# Mutating a helical minibinder against an acyl carrier protein

The starting design was a 94-residue minibinder that laid helices 1 and 4 against an acyl carrier protein from Ekhidna.

Target: MDKTKIQSELLDIIDAYLPDEIDPSNITFDQHLINDLKINSVHIVDIILDIEEQFGITIEDESIGKINTVGDALELVQSRISK

Starting binder: SNLEKAARRPFRRIVKIIFYDIANHDDVPDDIRELAEELFDVIEDDDFDLDEVKDLTKELRDAIEDEEDDFFIMLKIGLEELADLLEEAIEENQ

Co-folded model of the target and the binder:
């Protein structure tokens, strides 16, 4: 399990949906995807789809409400890749 | 055309994100919470009506029209995008 590669790939996915005023080099794991990174709810679903494709995983609908911060997304990906 | 043929999973996911965002925010007026709950209840049906979800989405967006803090600004943006996507999906089935 390569946590550094997972983190880098996840941040690259998130970067594609950041508004222009958000500097991707300053992202921290405790930042809220919507409220801090200004990613709208529709784009959160796009991020989830990109994650599923990039990592070859399935994210269940009941997990959606648990993805609030960058760190939440990372933990979810790490837990699903072990399959 | 049969609206049930439209893909519903992305819309269900978006509504869930919006619902939990509202549910976790302390200062949401009761009428806005009730609209969010109604929207969430509708999407629990596997074959939910796209037009009903669109109408409730627009009703919720309208209810927050005058709210000015950052939470509601982001919520309004998400609701507007969702309504646009629903409208497009409905038109593709006509």
């Amino acid at each position: 399990m390569d946590k550094t590669k997972i983190q880098s790939e996840l941040l690259d996915i998130i970067d594609a949906y950041l508004p222009d005023e958000i500097d991707p080099s300053n992202i921290t794991f405790d930042q809220h995807l919507i409220n801090d990174l200004k990613i709208n709810s529709v784009h959160i679903v796009d991020i989830i789809l990109d994650i599923e494709e990039q990592f070859g995983i399935t994210i269940e609908d009941e997990s959606i409400g648990k993805i609030n911060t960058v760190g939440d997304a990372l933990e979810l990906v790490q837990s699903r890749i072990s399959k | 055309s049969n609206l049930e043929k439209a893909a519903r999973r992305p819309f269900r996911r978006i509504v869930k994100i919006i619902f939990y965002d509202i549910a976790n925010h302390d200062d949401v007026p009761d009428d806005i919470r009730e609209l969010a709950e109604e929207l969430f209840d509708v999407i629990e049906d596997d074959d939910f009506d796209l037009d009903e979800v669109k109408d409730l989405t627009k009703e919720l967006r309208d209810a927050i029209e005058d709210e000015e803090d950052d939470f509601f600004i982001m919520l309004k943006i998400g609701l507007e995008e969702l309504a646009d996507l629903l409208e497009e999906a409905i038109e593709e089935n006509q």

On binder helix 1, I14, I17 and I18 covered the target's S41, V42, I44, V45 and I64, while R9 and R13 paired with acidic residues nearby. Helix 4 ran along the target's K38–N40 loop and reached V42. All structures here were computed, and every verdict on binding comes from a prediction about the interface, with nothing measured.

Each design was compared with the parent, meaning the best design up to that point. Mutations are always in the binder.

## 1. R13M

R13, on helix 1, lay across the target's V45 and I64, formed salt bridges with E52 and D61, and hydrogen-bonded to the I59 backbone. With methionine there, predicted affinity rose sharply, and this design became the parent.

M13 kept V45 and I64 and added I48 and L49, while binder R9 picked up the salt bridge to E52. A flexible, nonpolar side chain probably suited this hydrophobic patch better than a charged one.

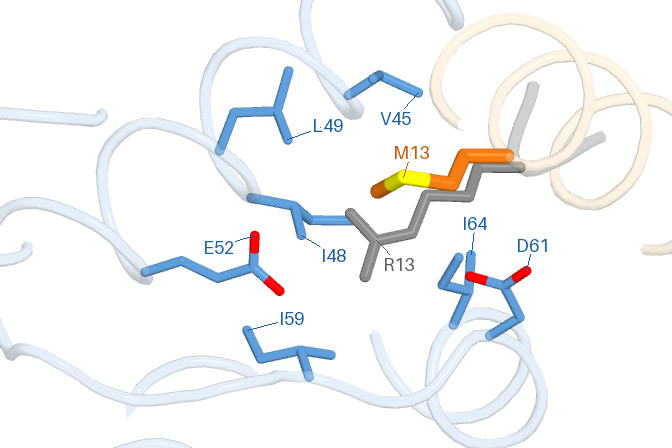
R13M beside target V45, I48, L49 and I64, with the old side chain gray, the new one orange and target residues blue. Only one of the repeated predictions is pictured each time, with dashes for its possible hydrogen bonds; the text goes by what most predictions agree on, which may be fewer bonds.

## 2. P10R

P10, on helix 1, only grazed the target's V45. Arginine left predicted affinity essentially unchanged, and the parent stayed.

R10 did form a salt bridge with target D46 and leaned on L49. Such a pair may gain little over the hydration it gives up.

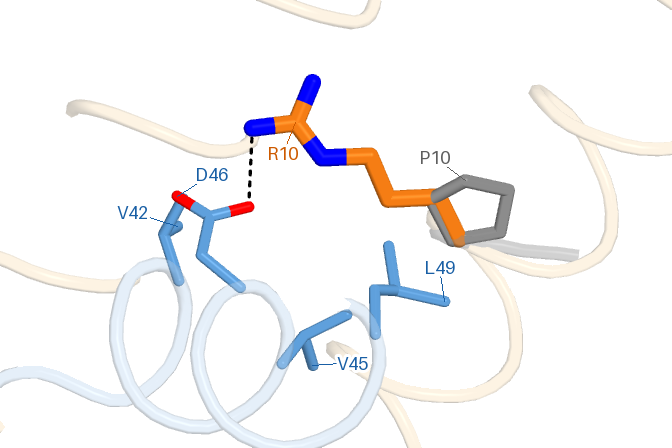
P10R with target V45, D46 and L49.

## 3. E81F

E81, on helix 4, rested against the target's V42. The phenylalanine variant was expected to be a much weaker binder.

It could not be placed reliably on the target, so there were no contacts to interpret. A ring next to a valine sounds reasonable, but this one may have been too bulky or too nonpolar for the spot.

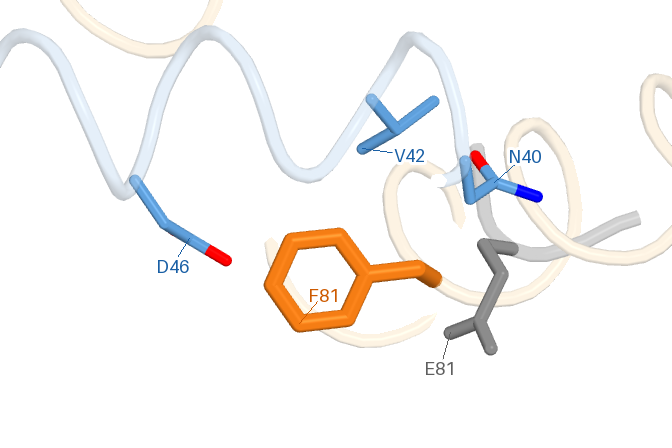
E81F near target N40, V42 and D46.

## 4. I14S/I17W/E81D

Binder I14 touched the target's V42 and V45, I17 sat against S41, I44 and I64, and E81 met V42. Predicted affinity fell steeply.

No trustworthy complex emerged. Serine could have removed hydrophobic cover, tryptophan could have crowded the center, and aspartate has a shorter reach, but these effects could not be separated.

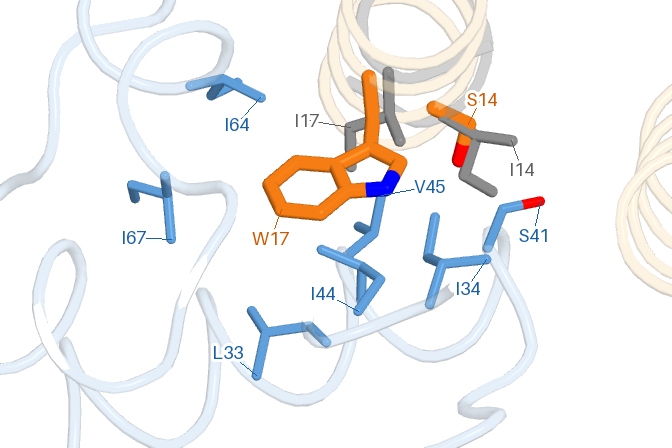
I14S and I17W among target S41, I44, V45 and I64.

## 5. R12T/E81R/L82I

Binder R12 brushed the target's D61; on helix 4, E81 contacted V42 and L82 only just reached it. Together, the mutations gave a far weaker predicted binder.

Its position on the target was uncertain. Charge reversal at 81 is one suspect, though threonine and isoleucine, both β-branched, might also have unsettled the helices.

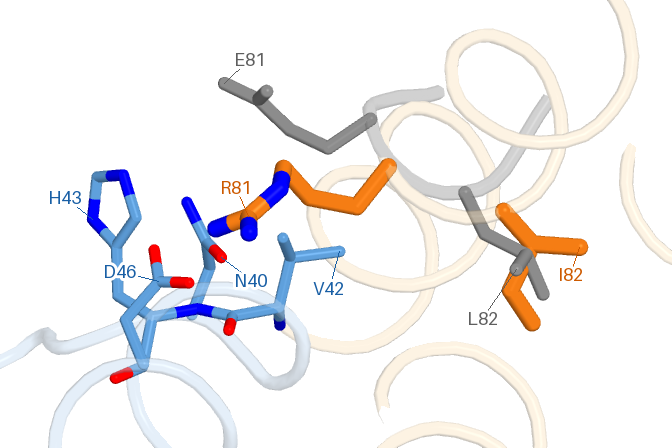
E81R and L82I, laid onto the earlier design's pose, near target V42, H43 and D46.

## 6. E81K

Here lysine alone replaced the glutamate beside the target's V42. The result was a large drop in predicted affinity.

K81 kept V42 and hydrogen-bonded to H43, and binder M74 gained a backbone hydrogen bond with N40. However, binder I18 lost S41, M74 lost I34 and I77 lost N40. The longer, positive side chain seems to have shifted the binder's seating at the expense of packing elsewhere.

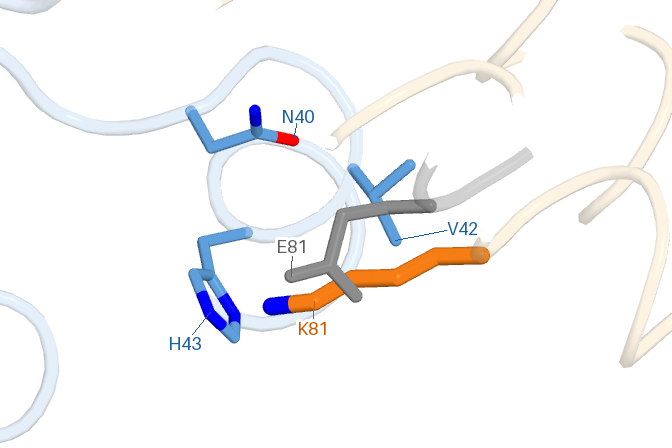
E81K with target N40, V42 and H43.

## 7. R9Y/I17T/D21F

All these sites lay on helix 1. R9 held the target's E52 and the I59 backbone, I17 contacted S41, I44 and I64, and D21 skimmed I34. This design was expected to bind much more weakly.

The binding mode was left unresolved. Losing the arginine's charge or putting a hydroxyl into the hydrophobic center could each have hurt, and the part played by F21 is unknown.

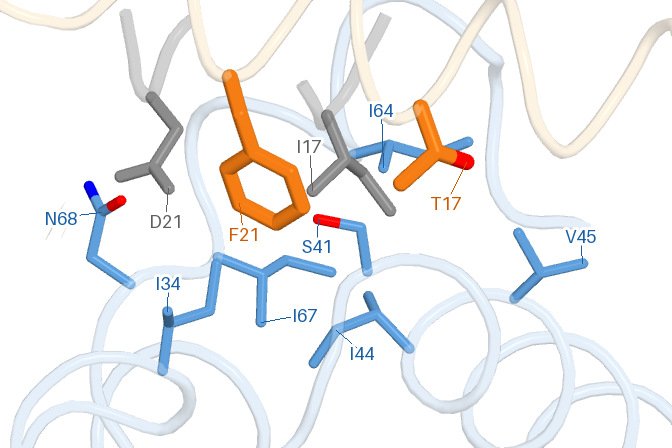
I17T and D21F near target I34, S41, I44 and I64.

## 8. M13N

Binder M13 nestled among the target's V45, I48, L49 and I64. Asparagine in its place sent predicted affinity far down.

No dependable arrangement was found, but this single mutation points directly to position 13. A short, polar amide probably could not cover the patch that methionine spanned.

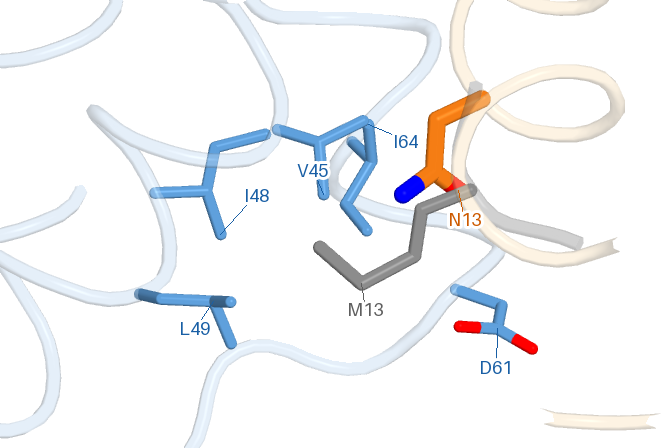
M13N facing target V45, I48, L49 and I64.

## 9. R9L/I14L/E81G

Binder R9 bonded to the target's E52 and I59, I14 lay on V42 and V45, and E81 also touched V42. A much weaker binder was predicted.

The complex was too uncertain to read. Leucine cannot make arginine's polar bonds, and glycine removes a side chain while tending to loosen a helix. The conservative I14L could not be judged in that company.

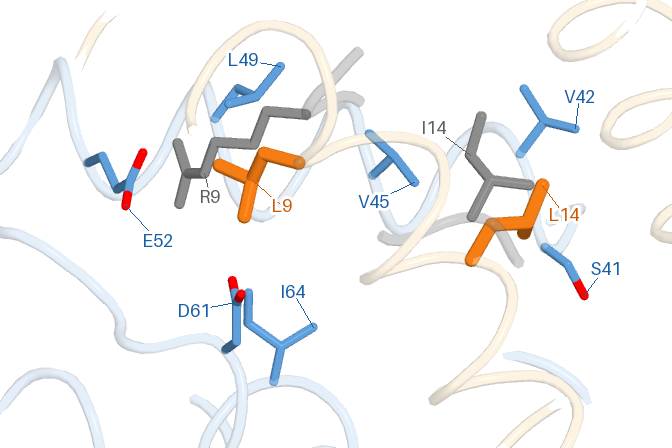
R9L and I14L with target V42, V45, L49 and E52.

## 10. M13Y

Tyrosine replaced the methionine lying on the target's V45, I48, L49 and I64. Predicted affinity fell, though less than with asparagine.

Y13 retained V45, I48 and I64 and hydrogen-bonded to D61 and the I59 backbone, but gave up L49. As with the original arginine, polar bonds here appeared to be worth less than methionine's fit to the hydrophobic patch.

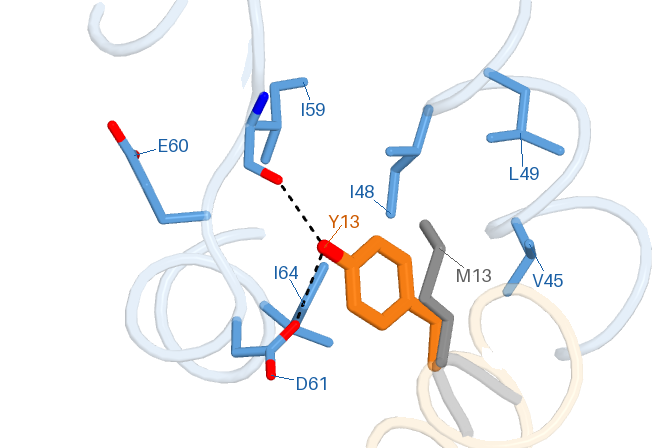
M13Y with target V45, I48, L49, I59, D61 and I64.

## 11. I17V/I18V/E81R

In the parent, I17 met the target's S41, I44 and I64, I18 met S41, and E81 met V42. The combination was expected to be a weaker binder.

V17 now touched S41 and V42, V18 scarcely reached V42, and R81 added a salt bridge to D46. Despite some gains elsewhere, binder Y20 left G65 and M74 left I34 and K38. That suggests a shifted binder, without showing which mutation moved it.

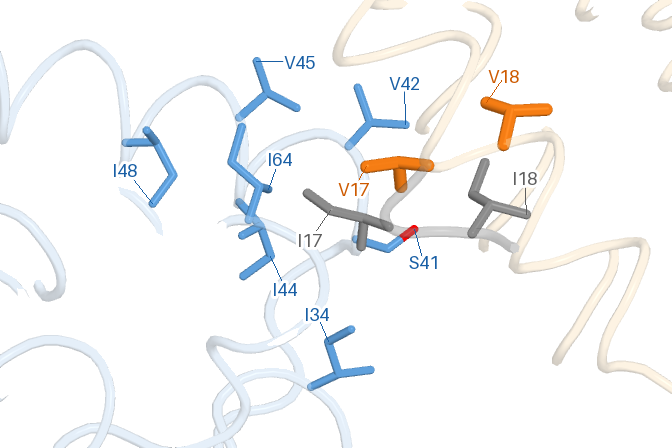
I17V and I18V near target S41, V42, I44 and I64.

## 12. E81Y

Tyrosine took over from the glutamate resting on the target's V42. Predicted affinity declined, although less severely than with phenylalanine.

Y81 spread over V42, H43 and D46, and its hydrogen bond to D46 may explain the smaller penalty. Meanwhile binder I17 lost I44, I18 moved from S41 to V42, and Y20 lost G65. As with lysine, local gains seemed to disturb helix 1.

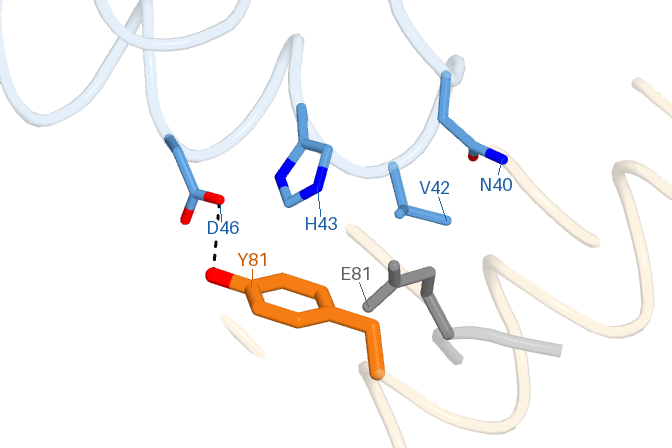
E81Y with target V42, H43 and D46.

## 13. R9F/I17T/G78S

Binder R9 engaged the target's E52 and I59, and I17 covered S41, I44 and I64. G78, on helix 4, was just within reach of N40, S41 and V42. Predicted binding weakened greatly.

No reliable placement was obtained. Like design 7, this one combined an aromatic at 9 with threonine at 17, leaving both suspect; serine might also have crowded the space above G78.

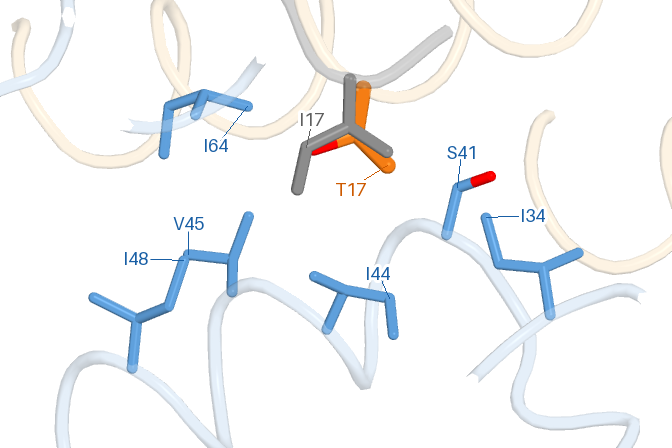
I17T among target S41, I44, V45 and I64.

## 14. I17V

This mutation alone trimmed a carbon from the isoleucine touching the target's S41, I44 and I64. The design was expected to be a stronger binder and became the parent.

V17 kept S41 and I44 but no longer reached I64, so the contacts do not explain the gain. Perhaps a smaller nonpolar group let the helix settle more comfortably. The loss in design 11 therefore probably came from I18V, E81R or the combination.

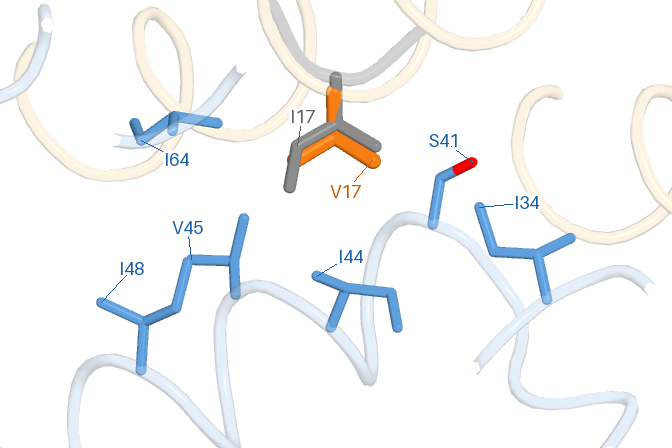
I17V with target S41, I44 and I64.

## 15. K16I/M74I/E81Q

On helix 1, K16 lay against the target's D61. On helix 4, M74 contacted I34, K38, I39 and N40, and E81 contacted V42. Predicted affinity rose, and the new parent carried these mutations along with R13M and I17V.

I16 kept D61 and added I64, possibly covering surface that V17 had left. I74 touched only K38 and N40, Q81 stayed on V42, and binder R9 lost a salt bridge to D61. No single mutation can be credited, but position 81 apparently did not need its charge when its shape was preserved.

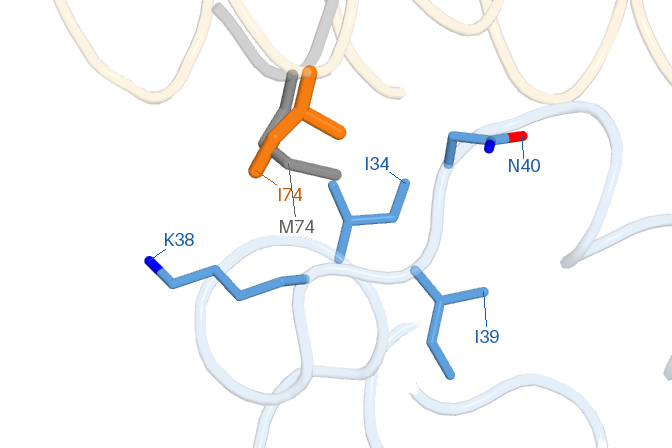
M74I beside target I34, K38, I39 and N40.

## 16. R9K

Binder R9 formed a salt bridge with the target's E52 and a hydrogen bond to the I59 backbone. Lysine lowered predicted affinity, so the parent was retained.

K9 made only glancing contact with E52. New bonds from binder D21 to S41 and from D70 to K38 did not compensate. Charge alone was seemingly insufficient; arginine's longer reach and broad guanidinium group probably let it engage both partners.

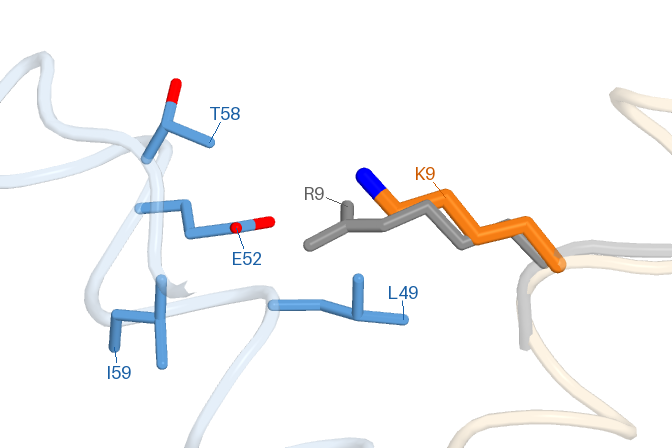
R9K near target E52 and I59.

## The final design

The best was design 15, carrying R13M/K16I/I17V/M74I/E81Q. It was expected to be a much stronger binder than the start, and its interface was predicted with confidence.

Final binder: SNLEKAARRPFRMIVIVIFYDIANHDDVPDDIRELAEELFDVIEDDDFDLDEVKDLTKELRDAIEDEEDDFFIILKIGLEQLADLLEEAIEENQ

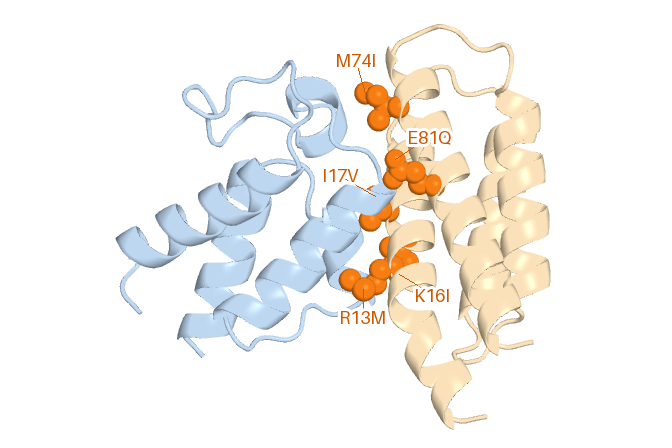
The final complex, with the target pale blue, the binder pale orange and side chains that differ from the start as orange spheres.

## What this target wants from a binder

The predictions favored nonpolar side chains from helix 1 over the target's hydrophobic face. Methionine at binder position 13, spanning V45, I48, L49 and I64, beat arginine, tyrosine and asparagine. At 17, valine against S41 and I44 beat isoleucine. I14 and I18 completed this surface, although neither was tested alone.

At the acidic rim, the predictions favored arginine at 9, holding E52 and the I59 backbone, while binder R12 paired with D61 in the final model. Helix 4 covered the target's K38 and N40 through I74 and I77, and V42 through Q81 and L85. Glutamate or glutamine suited position 81, though glutamine, I16 and I74 were supported only as a set.

The predictions argued against polar groups at 13, lysine at 9, and aromatic or positive side chains at 81. Extra salt bridges and hydrogen bonds were a poor trade when hydrophobic packing suffered.